The site on this fructose-1,6-bisphosphatase from Pseudomonadota posed a problem of mixed chemistry. Its strands placed hydrophobic side chains among polar ones, and its loops carried both acids and bases, so a binder had to cover nonpolar patches while replacing the hydrogen bonds that neighbouring groups made with water.

The target sequence, possibly a single domain of the enzyme, was: MRFHAQVHDENNKAVFECHVIADNSGLAREKIKKYLREHNREQEAKMLISLVEYREDIETKLLVIE

The starting antibody Fv was: VH: QVQLQESGPGLVKPSETLSLTCTVSGGSISSDKYAWGWIRQPPGKGLEWIGSIYYSGTTNYNPSLKSRVTISVDTSKNQFSLKMNSMTAADTAVYYCARGPISYDYDYDLYFVTPLAYWGQGTLVTVSS VL: QSALTQPPSVSGAPGQRVAISCTGSSANIGAVNFIHWYQQLPRTAPKLLIYGNRGRLSGVPDRFSGSQSGTSASLVITGLQPEDEADYFCQSFDIRSRVWVFGTGTKVTVL

Modelled complex:
Amino acid sequence: MRFHAQVHDENNKAVFECHVIADNSGLAREKIKKYLREHNREQEAKMLISLVEYREDIETKLLVIE
Amino acid sequence: QVQLQESGPGLVKPSETLSLTCTVSGGSISSDKYAWGWIRQPPGKGLEWIGSIYYSGTTNYNPSLKSRVTISVDTSKNQFSLKMNSMTAADTAVYYCARGPISYDYDYDLYFVTPLAYWGQGTLVTVSS
Amino acid sequence: QSALTQPPSVSGAPGQRVAISCTGSSANIGAVNFIHWYQQLPRTAPKLLIYGNRGRLSGVPDRFSGSQSGTSASLVITGLQPEDEADYFCQSFDIRSRVWVFGTGTKVTVL
């Protein structure tokens, strides 16, 4: 499944955005958190993650976490 | 590549019914991946979403227009249509058809159509006596 | 019913930076919604530029970027080009009324 994800800080500012390929929404959230921790963005890994599932891929320049 | 084309009358008398059709080519309206929508734009003004339809015939309408709007699909002609009753001068606008992916928002438990990547060229509908 | 508020116009010389604001409410932009941006050239249909807050479509120049904070969103054009002269609309979803809401539109003029 493909998810369009946004990470928001406490002021509802979107600080990170990507697509994620995962089998379900729970795994998608974990892949995003892992990516952020691995890239020294640990504060963002603790923030609110909003997810939208797409049924078809949209051609985009956004990062895709597989 | 999918293309959308609006067709219908450019002039409608007050109180009459507008009937527009959107013809889809380069793709199938029968797909369960997309929903199909109508949007209008009064001259020199902003965009207003009218409503959307899924392949199944399920519709979602702008509440401000719902009482006089019907959207339908004809899979045999690869078309979907807009009917809007009781037209007034305030309904004068360019009418667009569009396609977007069916999306599910996990935070609000909501199906919706977004984003609108494919649009028709638009057709001007003037309501005049 | 409610539109998102945009400035009616902004202008800049070629190469300059312009910013277009889009102000909504806690029921739309503030509800962690995905904000879309459309470019509309004269006498043409709107064209999707940015979906979600920052998602540029393939073929959209890197000089277009989006952001969102609180109940507001912004489209920034850096290195302004003559072909960027167009109307720009934001779009959000209002969770209270359950409708897509568009911005009032901003005309970008290249001086």

Residues were numbered sequentially along each chain rather than by an antibody scheme, with binder positions marked heavy or light. All structures and binding outcomes were computed predictions, not measurements.

In the starting model, CDR-H3 ran along target S50 to R55, with heavy Y106 lying against target F3, S25 and L51. The light chain covered target H4, Q6 and E17 and reached the loops around target N12 and K61. Each mutant was compared with its parent, the best design at that point.

Heavy Y34D/light G52S changed a CDR-H1 tyrosine that hydrogen-bonded to and lay against target E56, and a CDR-L2 glycine that grazed target H4, Q6 and E17. Predicted binding was diminished, and the mutant could not be placed reliably. An aspartate facing target E56 may have been repelled, or the serine may have lacked room, but the effects were not separated.

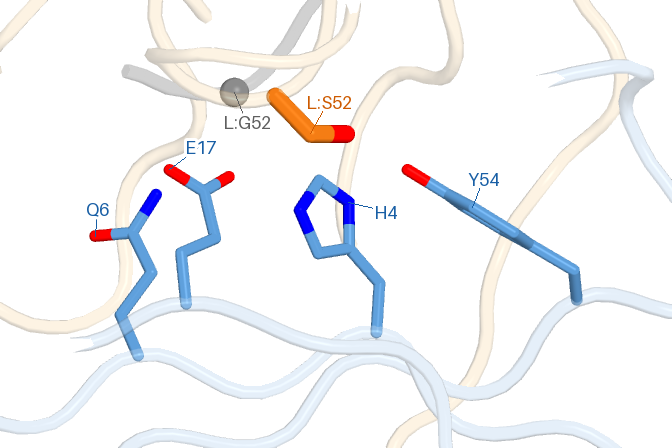
Light G52S, overlaid on the parent's pose near target H4, Q6, E17 and Y54, with the old side chain gray, the new one orange and target residues blue. In every panel, a dashed line is a polar contact in that particular model; the description keeps to bonds found in a majority of the models.

Heavy S103L/light N33D replaced a CDR-H3 serine resting on target Y54 and a CDR-L1 asparagine in marginal contact with target Q6. The pair was predicted to disfavor binding. No dependable bound structure emerged, so neither the added bulk nor the added charge could be singled out.

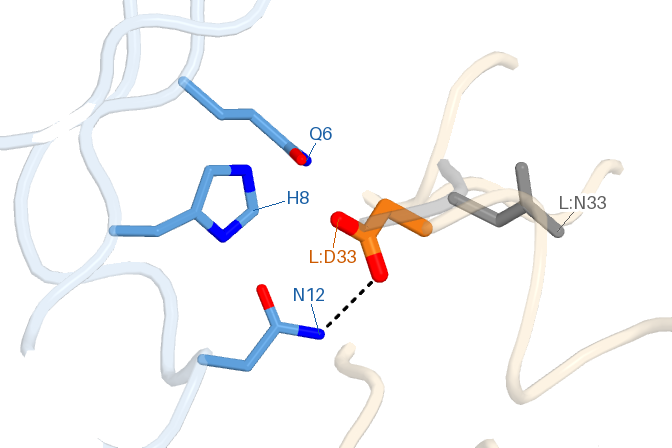
Light N33D beside target Q6, H8 and N12.

In CDR-H3, heavy D107E/F112P altered an aspartate that formed a salt bridge with target R29 and touched S50, and a phenylalanine that covered target V52. Predicted affinity stood about level with that of the parent, which was retained. The glutamate lost the salt bridge and only brushed target L48, S50 and L51, while the proline made no lasting contact. The original contacts were apparently dispensable here, or their loss was offset.

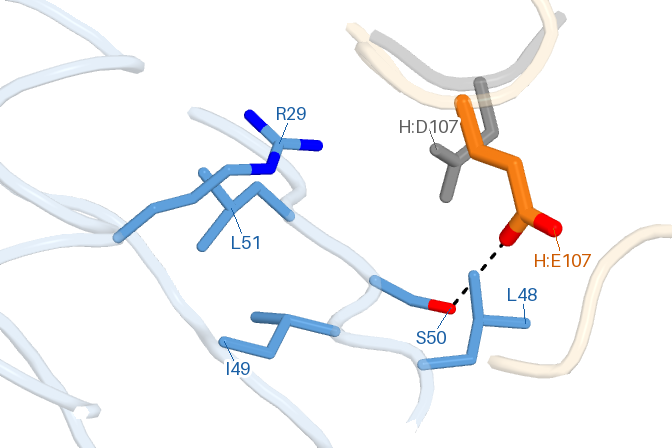
Heavy D107E with target R29, L48, S50 and L51.

Light R54K changed a CDR-L2 arginine that lay against target A14 and E17, hydrogen-bonding to the backbone of the former and, through its own backbone, to the latter. The computed outcome was an improvement, and the mutant became the parent. Lysine kept the interactions with target E17 but not A14, and light Y51 gained contact with target Y54. A smaller cation may have suited the acidic neighbour while letting nearby residues settle.

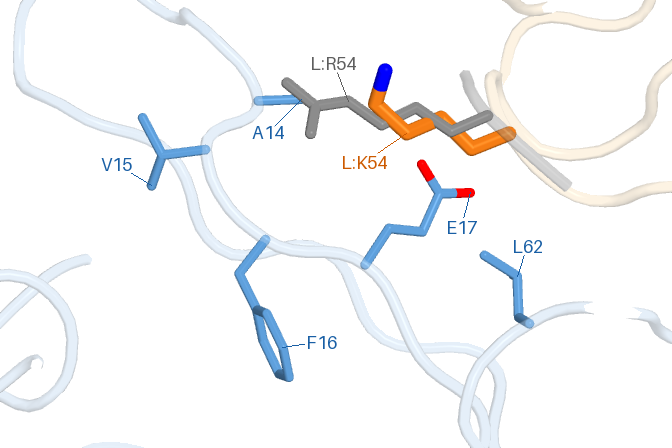
Light R54K near target A14, V15, F16 and E17.

Heavy D105L/P115S exchanged a CDR-H3 aspartate lying on target V52 and a proline in the same loop that had no stable contact. Of parent and mutant, the better predicted binder was the mutant, and both edits were carried forward. The leucine only skimmed target L51 and V52, whereas the serine hydrogen-bonded to target E56. Light Y51 also met target E56, and the light G52 backbone bonded to target H4. Either the new hydroxyl or the removal of charge from a nonpolar patch could have helped.

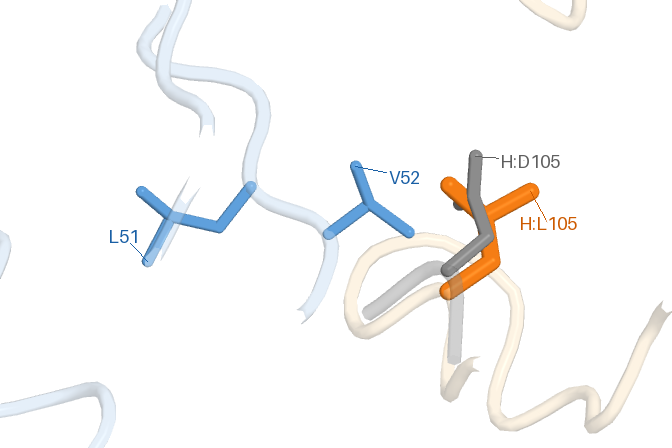
Heavy D105L beside target L51 and V52.

Heavy A35Y/Y54F changed positions in CDR-H1 and CDR-H2, neither in sustained contact with the target. Modelled binding was enhanced, and this mutant became the parent. The new residues also stayed off the target, so contacts did not explain the gain; an effect on loop support was possible.

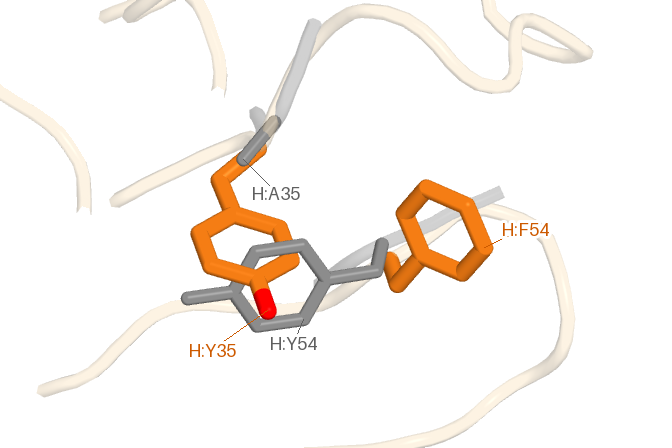
Heavy A35Y/Y54F, with no target residue close enough to be drawn.

Light F34W/R98G enlarged a CDR-L1 ring seated on target H4, Q6, S50, L51 and V52 and removed a CDR-L3 arginine with no regular target partner. The combination was predicted to disfavor binding and was dropped. Tryptophan kept that patch except for target Q6, and heavy Y118 gained contact with target I58. The cost could have come from either edit.

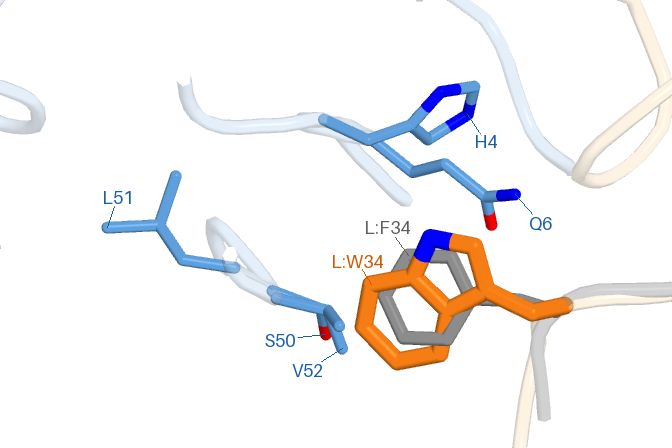
Light F34W with target H4, Q6, S50, L51 and V52.

Heavy S30N/light F34W/light R98G made the same light-chain edits and also changed a CDR-H1 serine that did not engage the target. Expected affinity stood below that of the parent. This time tryptophan retained the whole patch, while the other new residues made no steady contact. Loss of the target Q6 contact was therefore unlikely to explain both results.

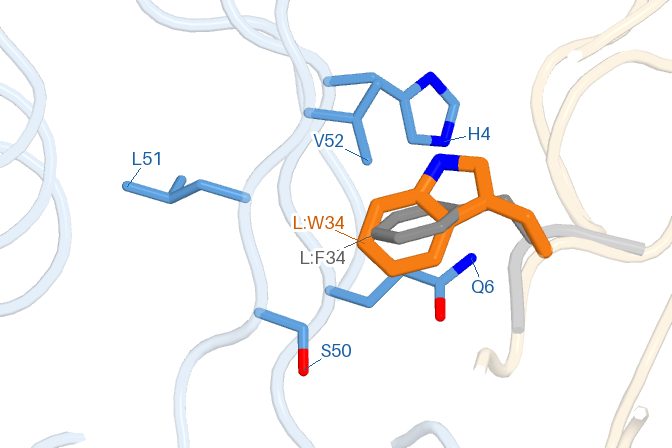
Light F34W among target H4, Q6 and S50 to V52.

Light A31K/G52R/R56Q altered a noncontacting CDR-L1 alanine, the glycine next to target H4, Q6 and E17, and a CDR-L2 arginine that lay against target K61 and paired with its backbone. The predicted outcome was a large loss. The new arginine hydrogen-bonded to target H4, Q6 and S50 and touched V52, the glutamine still held target K61, and the lysine found no partner. Although further contacts formed elsewhere, light F34 lost target H4 and Q6, and heavy P101 lost target R55. Light R52 may have crowded the aromatic ring, though its effect was not isolated.

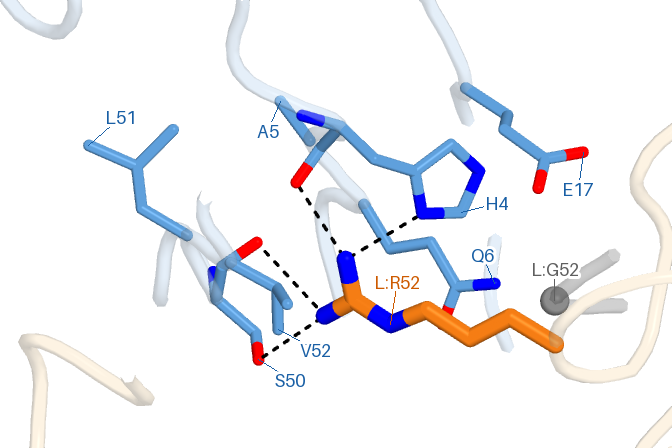
Light G52R near target H4, Q6, E17, S50 and V52.

Heavy D109G/light F34W combined removal of a CDR-H3 aspartate that had no stable contact with enlargement of the ring over target H4, Q6 and S50 to V52. The better predicted binder was the parent, by a wide margin. Glycine made no contact, and tryptophan held the patch apart from target Q6. So small a change in contacts did not account for the size of the loss.

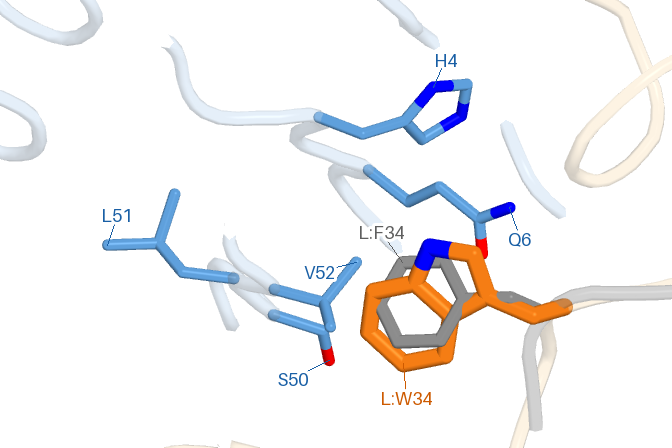
Light F34W shown with target H4, Q6, S50, L51 and V52.

Light Y51Q/K54R replaced a framework tyrosine resting on target H4, Y54 and E56 and restored arginine where lysine engaged target E17. Predicted binding was greatly diminished. Glutamine touched and hydrogen-bonded to target Y54 alone, and arginine regained the target A14 backbone. Heavy P101 and I102 lost their hold on target R55, although heavy Y34 and Y104 gained bonds nearby. Loss of the broad ring and reversal of a favorable edit probably both contributed.

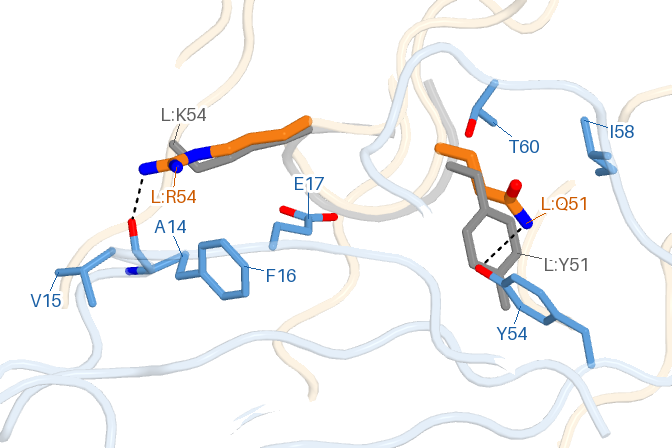
Light Y51Q/K54R with target A14, E17, Y54, I58 and T60.

Heavy Y106P/light F34Y changed the CDR-H3 tyrosine lying against target F3, S25 and L51 and added a hydroxyl to the ring over target H4, Q6 and S50 to V52. The edits were predicted to disfavor binding strongly, and the complex had no trustworthy arrangement. Proline lacks both an aromatic ring and a backbone NH for pairing with a strand, making it a plausible but unproven cause.

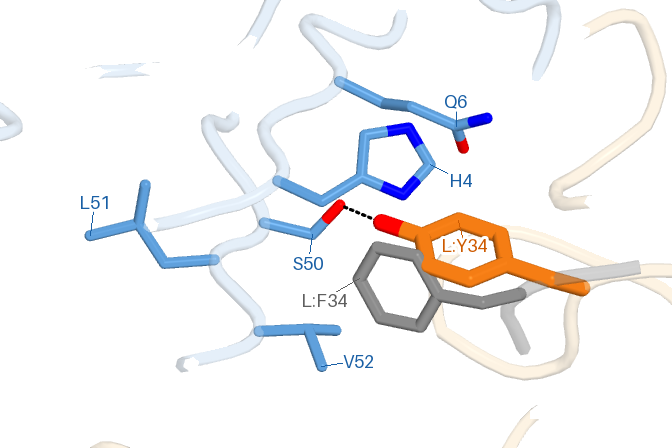
Light F34Y near target H4, Q6, S50, L51 and V52.

Light R56F changed only the arginine that lay along target K61 and bonded to its backbone. Computed affinity stood far below that of the parent. Phenylalanine preserved both interactions, and light V60 and D62 gained bonds to target K61, but light S58 lost contact with target E59. The contacts explained little of so large a drop. Arginine's charge may have complemented the acidic stretch from target E56 to E59.

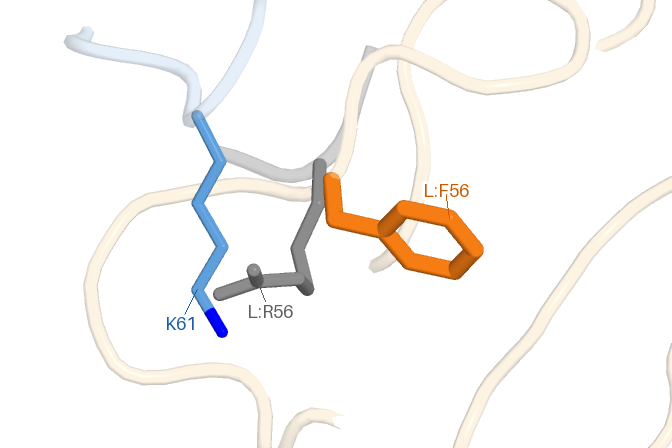
Light R56F beside target K61.

Heavy S103P/light G52P/light L57D altered a serine grazing target E53 and R55, the glycine by target H4, Q6 and E17, and a CDR-L2 leucine against target I58. The modelled outcome was a large loss, with no reliable placement of the antibody. The prolines could have distorted their loops, and aspartate was probably a poor partner for isoleucine.

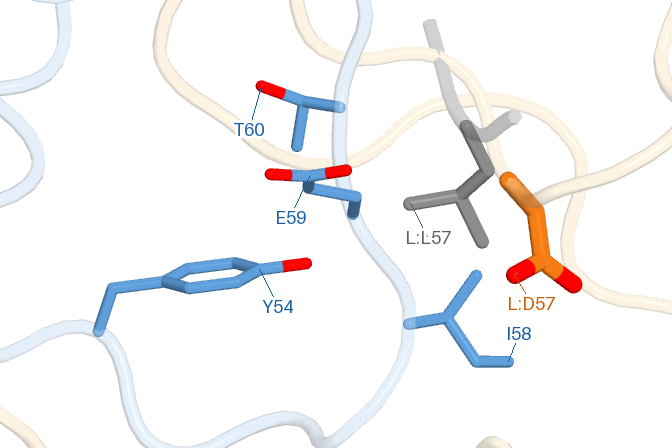
Light L57D, overlaid on the parent's pose near target Y54, I58, E59 and T60.

Heavy D107G/light F34A removed the acid paired with target R29 and the ring covering target H4, Q6 and S50 to V52. The parent was by far the better predicted binder, and the mutant's binding geometry was uncertain. Because the salt bridge had earlier been lost without evident cost, the missing ring was the likelier cause, although glycine might also have loosened CDR-H3.

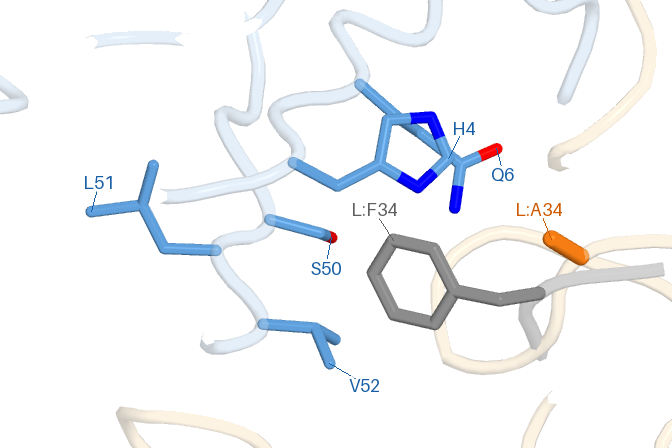
Light F34A with target H4, Q6, S50, L51 and V52.

Heavy D109G/light G30L/light F34W revisited the noncontacting aspartate and the same ring, and also changed a CDR-L1 glycine that brushed target N12. Predicted binding was enhanced, and all three edits entered the parent. Tryptophan covered target H4, Q6, S50 and V52, while neither of the other new residues held the target. The same parent had fared far worse with only heavy D109G/light F34W, so light G30L made the difference in this setting. It presumably acted indirectly, perhaps by reshaping CDR-L1 around the larger ring.

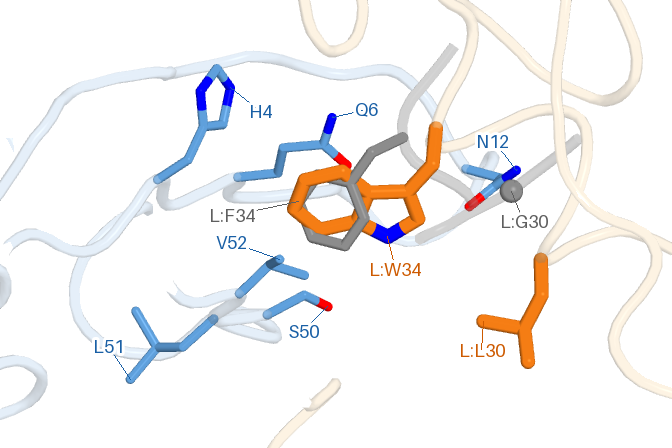
Light G30L/F34W near target H4, Q6, N12, S50 and V52.

Light R98G, now made alone, removed the CDR-L3 arginine that lacked a steady target contact. It was predicted to have a roughly neutral influence on binding and was not kept. Glycine likewise made no contact. This suggested that the earlier losses with light F34W/R98G owed more to the tryptophan, although the background had since changed.

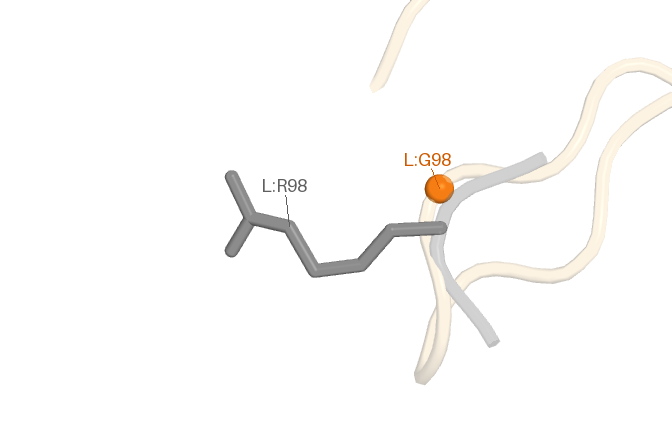
Light R98G, with no target residue near enough to be shown.

Heavy K33I/heavy P101E/light R56M changed a CDR-H1 lysine just reaching target R55, a CDR-H3 proline against target R55 and E56, and the arginine along target K61. Predicted affinity stood far below that of the parent, and no credible complex was obtained. Glutamate might have been repelled by target E56, and methionine removed a possibly useful charge, but the contributions were unresolved.

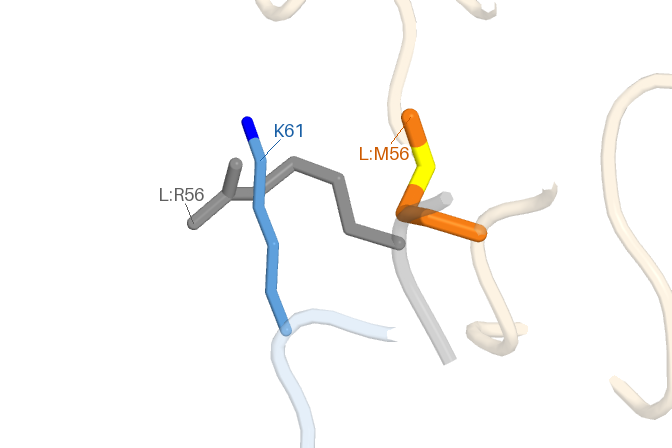
Light R56M beside target K61.

The best design overall carried heavy A35Y/Y54F/D105L/D109G/P115S and light G30L/F34W/R54K. It was predicted to bind far better than the starting antibody, with a confidently modelled interface.

Its sequence was: VH: QVQLQESGPGLVKPSETLSLTCTVSGGSISSDKYYWGWIRQPPGKGLEWIGSIFYSGTTNYNPSLKSRVTISVDTSKNQFSLKMNSMTAADTAVYYCARGPISYLYDYGLYFVTSLAYWGQGTLVTVSS VL: QSALTQPPSVSGAPGQRVAISCTGSSANILAVNWIHWYQQLPRTAPKLLIYGNKGRLSGVPDRFSGSQSGTSASLVITGLQPEDEADYFCQSFDIRSRVWVFGTGTKVTVL

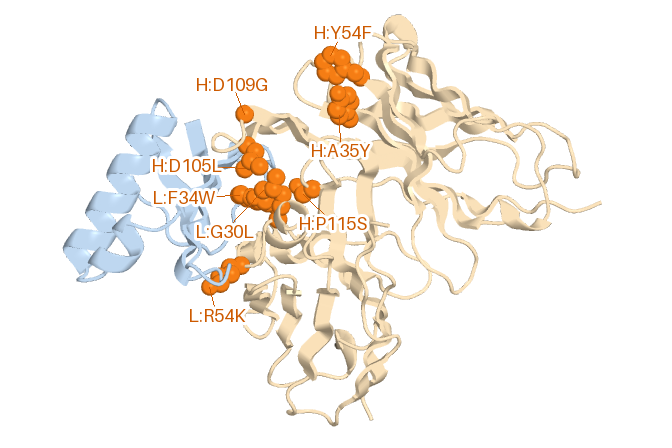
The whole final complex, with the target pale blue, the binder pale orange and side chains that differ from the start as orange spheres.

Taken together, the predictions favored aromatic cover of the target's strands, bordered by polar contacts. Heavy Y106 lay on target F3, S25 and L51, light W34 on target H4, Q6, S50 and V52, and light Y51 on target H4, Y54 and E56. Tryptophan at light 34 was favored only when light L30 accompanied it; otherwise designs with phenylalanine fared better. Around these rings, single edits supported lysine at light 54 beside target E17 and arginine at light 56 beside target K61. Combined edits pointed less directly to leucine at heavy 105 near target V52, a small hydrogen-bond donor at heavy 115 for target E56, and retention of heavy P101 and light L57. The salt bridge from heavy D107 to target R29 persisted but appeared less important.

The predictions went against mutants that removed the central rings, replaced light G52 or R56, put proline at heavy 103 or 106, or brought acids toward target E56 or I58, though most of these edits were tested only alongside others. New hydrogen bonds did not ensure better predicted binding, and some gains came from residues with no steady target contact, so the predictions favored judging each contact residue together with the loop that presented it.